Side-chain changes in a nanobody against a bacterial ArsR-type protein

The target was a bacterial HTH arsR-type domain-containing protein, where HTH stands for helix-turn-helix. Its sequence, which may represent one domain of the protein, was: MIMDLLAHKDYLRILKAVQRKPMRFGEIQKELGLNPAQVDRAMKYLRKGLWVVPRVVPSEKGRLLVEYEIGKRGAAFLRSFKIFSDDASQHQAELGADAVAELQSLLQ

The binder was a nanobody (VHH) that started as: QVQLVESGGGLAQAGGSLRLSCAASGRTSSIDVFAWFRQPPGKEREFVAAGFLDSGTTYYADSVKGRFTISRDNAKNTVYLQMNSLKPEDTAVYYCAAFSNRFAIEPSNALYWGQGTQVTVSS

This is the structural model for those sequences.
């Protein structure tokens, strides 16, 4: 459910990180400071929904590494959410500064 | 615990086809990837194909790409390897394996292995 993506900041953090570059499980852990259980739960959601897509990359000595890259759905969501967040900022007087700040914090 | 049971191996002629099956039973919730490996006579176990359960993404060794197809029947909890245009070099024991998405797809990281099924391709 798309609402689960919005409800879990670590899912959004991972999605944004993967948008910048393809990442392996261990890289996600290290760069975001997440433990294995947090990453595993997030990646099950993000992969199942095709927000991210796994790929196999051969390495030296014939190892087959698993990387995750942004999926079309994930990229479209991040573009749309930024547009929504920017538009909400233009209505700060009605929405309140606290609500706008919360929306913008989800994009950091 | 998960059990993997291969079937469908046997003798084939060059240019022929075989379809391998891998039936999974038990608690499969920790499995993210099913893969096929093979061990040719006198050689180390080598990667053949992998399929990711949720995305349907597949990946093939160069030596089998275009000839072999990995697929899955979710209702039967069964993974298949369709092997077409068989060559004598495809002769091996074929193993089904299960992986998590946390580690590289290599034999030492497999969560579970099947018993193996022999495929023999005569010229």
């Amino acid at each position: 459910m798309i609402m689960d993506l919005l409800a879990h900041k670590d899912y959004l953090r991972i999605l944004k990180a993967v948008q910048r570059k393809p990442m392996r499980f261990g890289e996600i852990q290290k760069e975001l400071g997440l433990n294995p259980a947090q990453v595993d739960r997030a990646m099950k959601y993000l992969r199942k929904g095709l927000w991210v897509v796994p790929r196999v990359v051969p390495s030296e000595k014939g190892r087959l590494l698993v990387e995750y890259e942004i999926g079309k759905r994930g990229a479209a969501f991040l573009r749309s959410f930024k547009i929504f967040s920017d538009d909400a900022s233009q209505h700060q007087a009605e929405l309140g500064a606290d609500a706008v700040a919360e929306l913008q914090s989800l994009l950091q | 615990q998960v059990q993997l049971v291969e079937s469908g191996g046997g003798l084939a002629q060059a240019g022929g086809s075989l379809r391998l099956s891998c039936a999974a039973s038990g608690r499969t919730s920790s499995i993210d990837v099913f893969a096929w490996f093979r061990q040719p006579p006198g050689k180390e176990r080598e990667f053949v194909a992998a399929g990711f359960l949720d995305s349907g993404t597949t990946y093939y060794a160069d030596s089998v790409k275009g000839r072999f197809t990995i697929s899955r029947d979710n209702a039967k909890n069964t993974v298949y390897l369709q092997m077409n245009s068989l060559k004598p070099e495809d002769t091996a024991v074929y193993y089904c394996a299960a992986f998590s998405n946390r580690f590289a797809i290599e034999p030492s990281n497999a969560l579970y292995w099947g018993q193996g099924t022999q495929v023999t391709v005569s010229s």

The site on the target had a helical part, with the charged residues Asp40, Lys44, Arg47 and Lys48, and a strand region offering the largely nonpolar Pro54, Val56, Leu64, Val66 and Tyr68. Numbering ran sequentially along each chain, without an antibody scheme. All structures and effects on binding came from computation, and none was measured. Each candidate was built on and compared with the baseline, the best design up to that point.

I105L, in CDR3, was predicted to stabilize the complex. Like isoleucine, leucine formed a backbone-to-backbone hydrogen bond with target Leu64 and rested against Val66. The contacts did not explain the gain, though leucine's different branching may have suited the space. This candidate became the baseline.

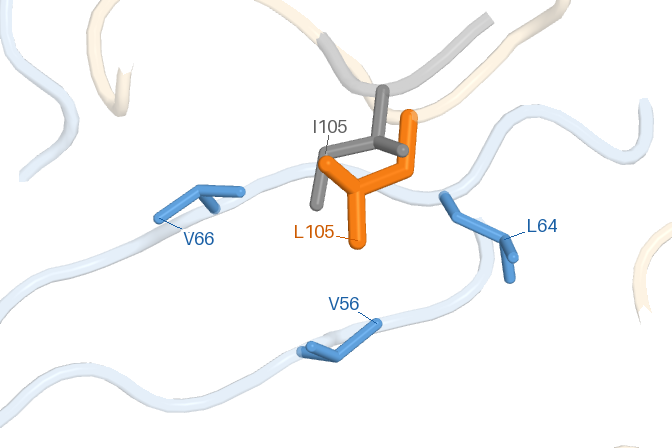
I105L is shown with the old side chain in gray, the new one in orange, and target Val56, Leu64 and Val66 in blue. Dashes in these pictures mark polar contacts in a single prediction; only those that persist from model to model count as bonds in the text.

With F52W, in CDR2, predicted affinity decreased sharply. Phenylalanine had touched target Pro54, Val56 and Val66, whereas tryptophan missed Val56. Binder Ser55 also lost target Pro54, and binder Tyr59 lost target Leu64, suggesting that the larger ring unsettled its neighbors.

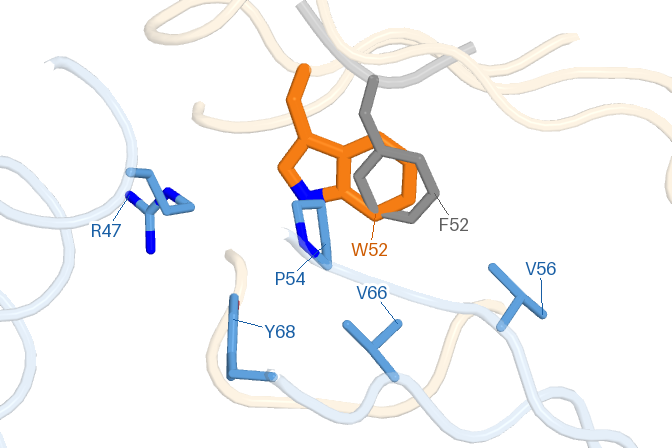
F52W is shown with target Arg47, Pro54, Val56, Val66 and Tyr68.

Y59F, also in CDR2, was expected to hurt binding. Tyrosine had lain against target Val56 and Leu64, but phenylalanine kept only Val56. The hydroxyl may have helped position the ring across both.

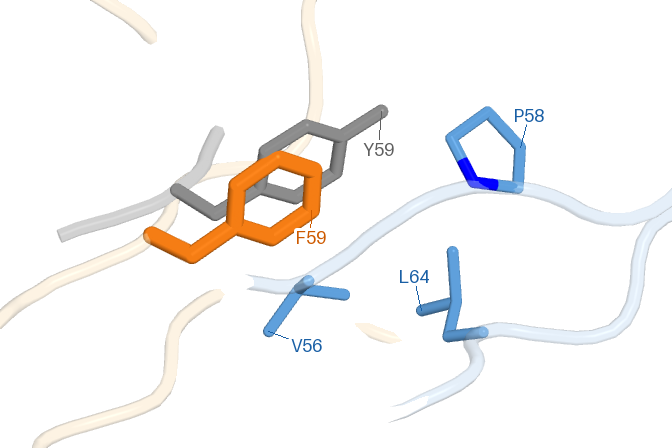
Y59F appears beside target Val56, Pro58 and Leu64.

The CDR1 change D32E was predicted to be tolerated, with essentially no effect. Glutamate preserved aspartate's salt bridge to target Arg47 and added packing against it. Either acid apparently reached this partner well enough, and the baseline kept Asp32.

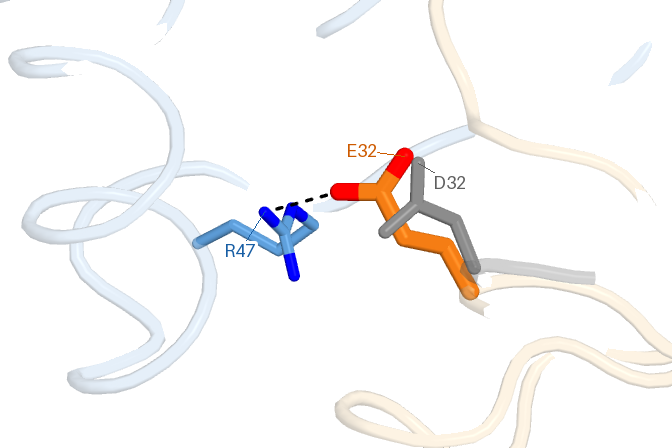
D32E is drawn with target Arg47.

S55L, in CDR2, was predicted to be very damaging. Serine had touched only target Pro54, while leucine also reached Arg47, Leu50 and Val53. Binder Leu105 gained target Val56, but binder Asp54 and Ala104 lost target Lys48 and Leu65, respectively. Despite its wider reach, leucine was perhaps too bulky here.

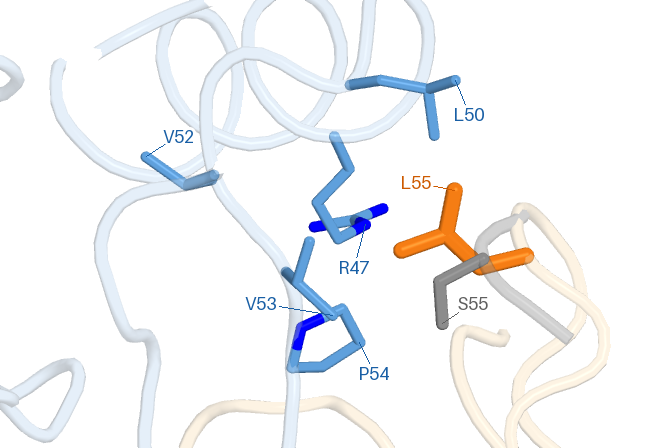
S55L appears among target Arg47, Leu50, Val53 and Pro54.

In CDR3, A104F was expected to reduce affinity greatly. Alanine had contacted target Leu65, and the ring extended this to Arg63 and Leu64. Elsewhere, the backbone of binder Ser29 gained a hydrogen bond to target Lys44, binder Leu105 met target Val56, and binder Asp32 approached the like-charged target Asp40. The contacts gave no clear cause, although crowding of the target strand was plausible.

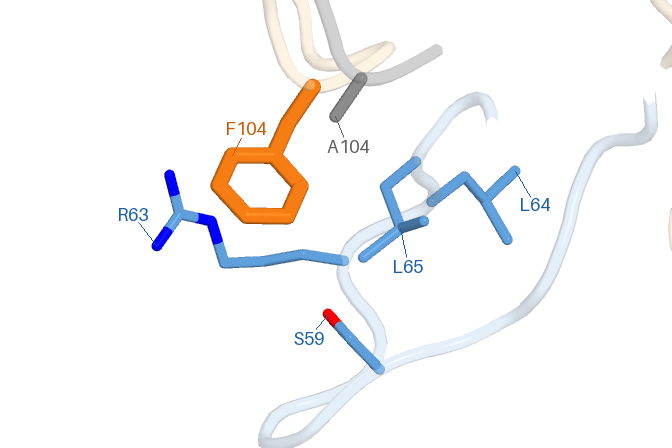
A104F is shown with target Arg63, Leu64 and Leu65.

Y59K was predicted to destabilize the complex severely. Lysine retained tyrosine's contact with target Val56 but lost Leu64. Again, binder Asp32 neared target Asp40 and binder Leu105 gained target Val56. A flexible, charged chain probably covered this nonpolar patch less well than the tyrosine ring.

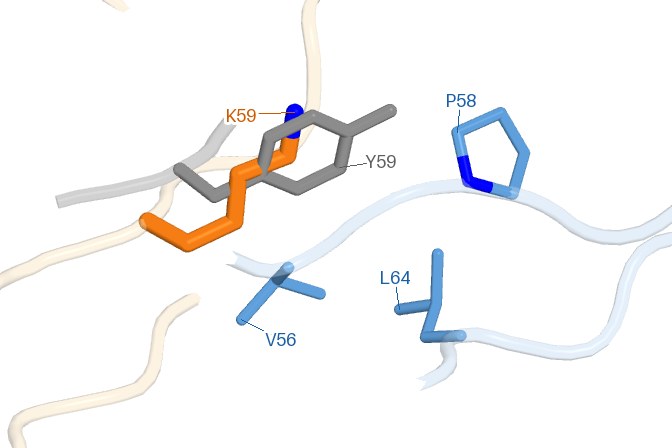
Target Val56, Pro58 and Leu64 are drawn around Y59K.

Predicted affinity decreased with L105Q. Leucine's backbone hydrogen bond to target Leu64 and its packing against Val66 disappeared, and glutamine found no lasting partner. The nanobody shifted, bringing its framework residues Phe37, Glu44 and Phe47 against target Gly62, Lys61 and Val56, respectively, while its Ser55, Tyr59 and Asn101 lost packing contacts. A polar amide seemed unable to anchor the loop on this nonpolar surface.

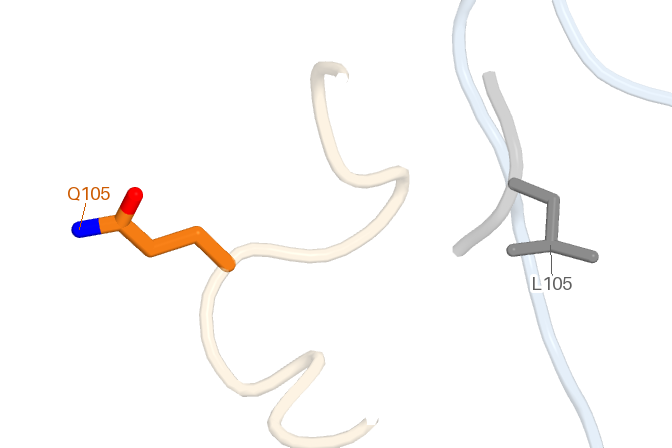
L105Q is shown with the old binder laid onto the new pose, and no target residue near enough to draw.

L105T was expected to hurt binding badly. Threonine gave up leucine's contacts with target Leu64 and Val66 and touched Phe25 in an altered pose. Binder Phe37 met target Gly62 and Leu64, and binder Phe47 met target Val56, while CDR2 lost contacts with target Lys48, Pro54 and Leu64. Threonine was probably too short and polar to replace leucine.

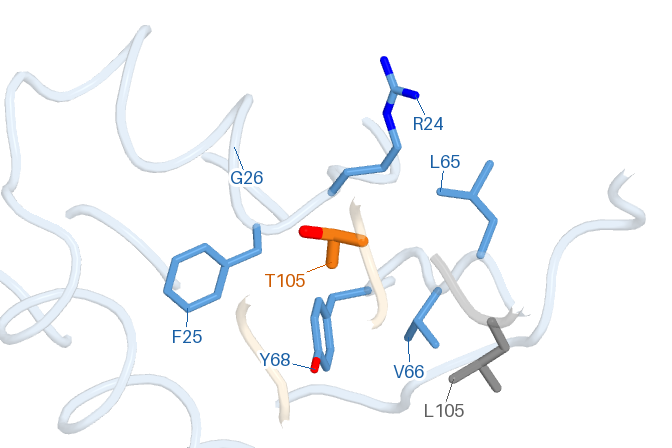
L105T is shown with the old binder laid onto the new pose, near target Phe25, Leu65, Val66 and Tyr68.

The candidate carrying L105M showed a large decrease in predicted affinity. Methionine kept the backbone hydrogen bond to target Leu64 but leaned on Val56 instead of Val66. Hydrophobicity alone was apparently insufficient, which suggested that leucine's particular shape mattered.

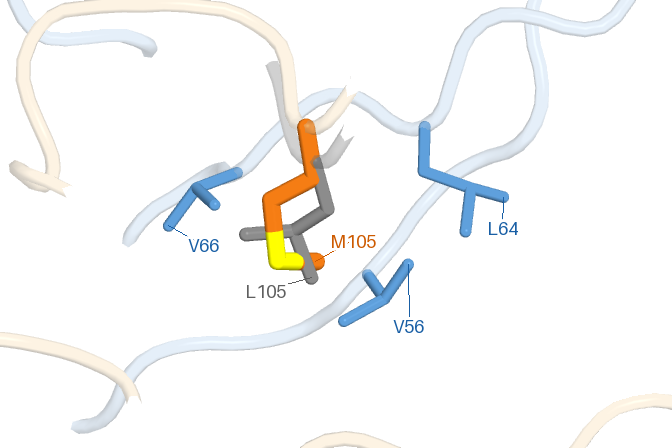
L105M appears with target Val56, Leu64 and Val66.

N101V, in CDR3, was predicted to be damaging. Asparagine had lain against target Arg47 and Tyr68 and formed a hydrogen bond with the latter. Valine touched target Val66 and Tyr68, but nonpolar packing apparently could not repay the lost hydrogen bond.

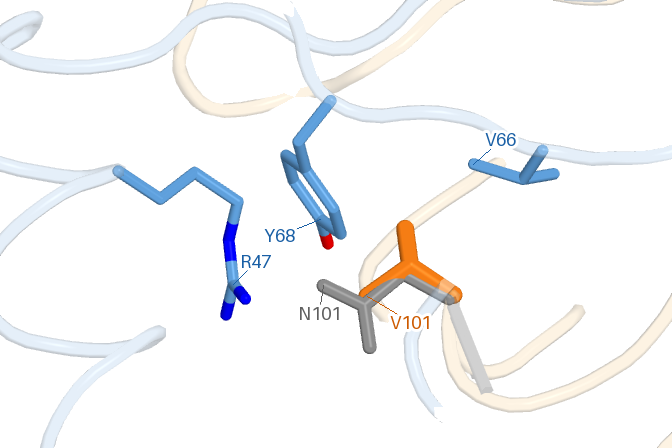
N101V is drawn beside target Arg47, Val66 and Tyr68.

At the same position, N101K was predicted to destabilize the complex strongly. The nanobody could not be placed reliably, so what replaced asparagine's contacts was unknown. A long, positive side chain near target Arg47 may have been repelled.

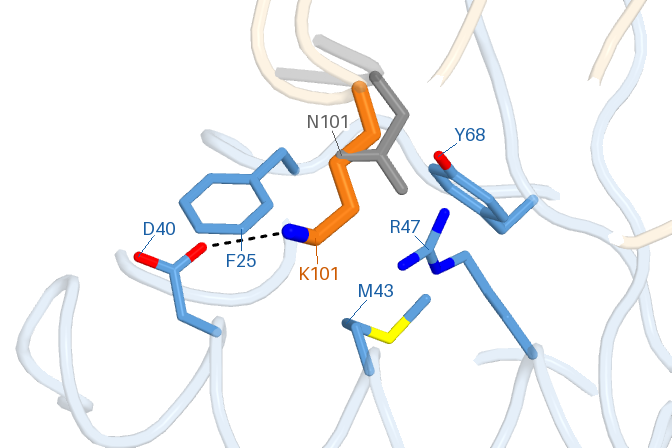
N101K is shown with target Phe25, Asp40, Met43, Arg47 and Tyr68.

Y59N was expected to reduce affinity steeply. The modelled pose was too uncertain for new contacts to be assigned. The small, polar asparagine presumably lacked the surface with which tyrosine had covered target Val56 and Leu64.

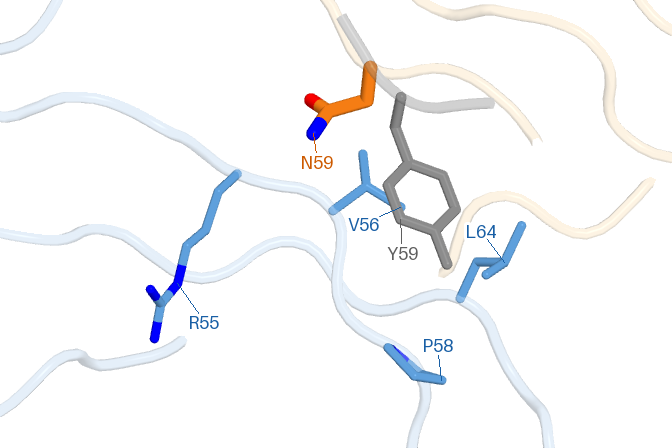
Y59N appears near target Arg55, Val56, Pro58 and Leu64.

With S55V, predicted affinity increased. Valine kept serine's contact with target Pro54 and added Arg47. Binder Phe52 exchanged target Val56 for Arg47, and the backbone of binder Ser29 gained a hydrogen bond to target Lys44. Meanwhile, binder Asp32 neared target Asp40, and contacts with target Lys48 and Leu65 were lost. A compact nonpolar group seemed to fit where the longer leucine had not. The new baseline was I105L+S55V.

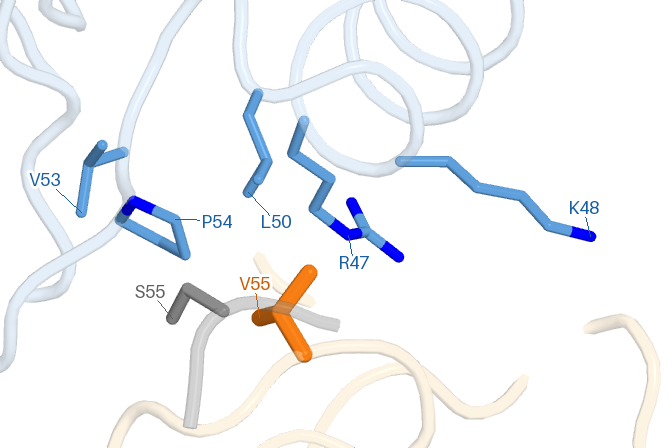
S55V is shown among target Arg47, Lys48, Leu50, Val53 and Pro54.

R102L, in CDR3, was predicted to be highly damaging. Arginine had stretched across target Phe25 and Pro36, while leucine reached only Phe25. Binder Tyr59 also lost its packing against target Pro58, as did binder Asn101 against target Tyr68. Since arginine had formed no salt bridge, its value may have lain in its length.

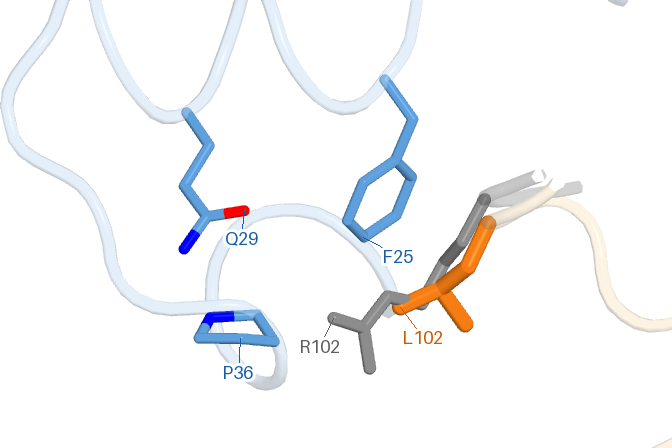
R102L is drawn with target Phe25, Gln29 and Pro36.

The CDR2 change T57M was expected to reduce affinity. Threonine had both touched target Pro54 and hydrogen-bonded to its backbone. Methionine spread over target Val53, Pro54 and Arg55 without that bond, and binder Tyr59 lost target Pro58. The hydrogen bond was probably worth more than the added packing.

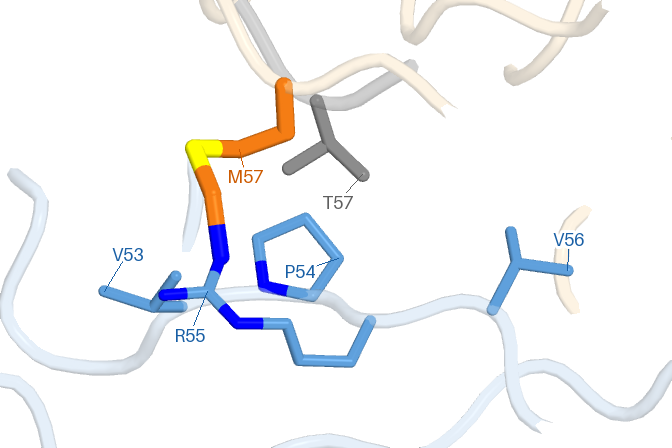
T57M appears alongside target Val53, Pro54, Arg55 and Val56.

N101D was expected to enhance affinity. Aspartate preserved asparagine's hydrogen bond and packing with target Tyr68, and added a salt bridge to Arg47 and contact with Val66. Binder Asp32 gained a salt bridge to target Lys44, while binder Ser29 lost its bond to that lysine and binder Leu105 lost target Val66. The new charge pairs apparently outweighed the aspartate's closeness to the negative target Asp40, and the change was kept.

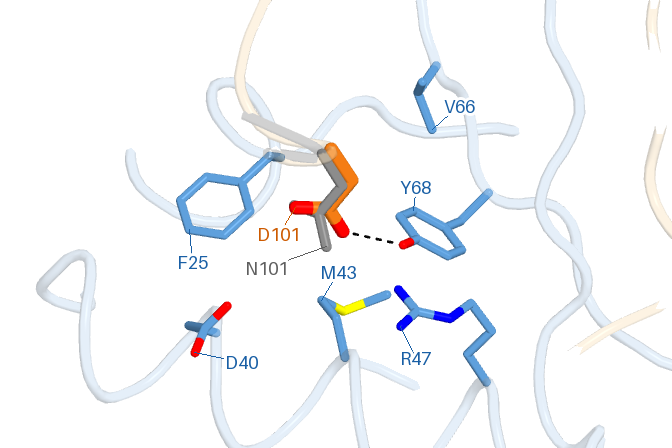
N101D is shown with target Asp40, Arg47, Val66 and Tyr68.

The best design overall was I105L+S55V+N101D, with a confidently modelled interface and a predicted affinity far above that of the starting nanobody. Its sequence was: QVQLVESGGGLAQAGGSLRLSCAASGRTSSIDVFAWFRQPPGKEREFVAAGFLDVGTTYYADSVKGRFTISRDNAKNTVYLQMNSLKPEDTAVYYCAAFSDRFALEPSNALYWGQGTQVTVSS

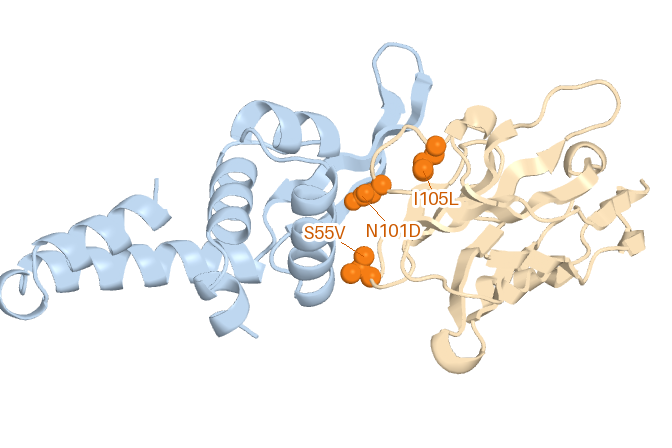
The whole final complex is shown with the target in pale blue, the binder in pale orange, and the side chains changed from the start as orange spheres.

Against the target's helical part, the predictions favored acidic side chains. Binder Asp32, Asp54 and Asp101 all paired with target Arg47, with Asp32 also reaching target Lys44 and Asp101 hydrogen-bonding to target Tyr68. Glutamate was tolerated at binder position 32, whereas valine and especially lysine were disfavored at 101. Binder Arg102 was preferred over leucine for spanning target Phe25 and Pro36.

Along the strands, the predictions favored closely sized binder residues: phenylalanine at 52, compact valine at 55, hydrogen-bonding threonine at 57, tyrosine at 59, small alanine at 104, and leucine at 105 with its backbone bonded to target Leu64. Binder Phe47 on target Leu64 and binder Glu106 paired with target Arg63 completed the interface, though neither was varied. The changes to avoid, by these predictions, were oversized groups at 52, 55 and 104, polar or differently shaped residues at 105, loss of the tyrosine at 59, and trading a hydrogen bond for extra nonpolar contact.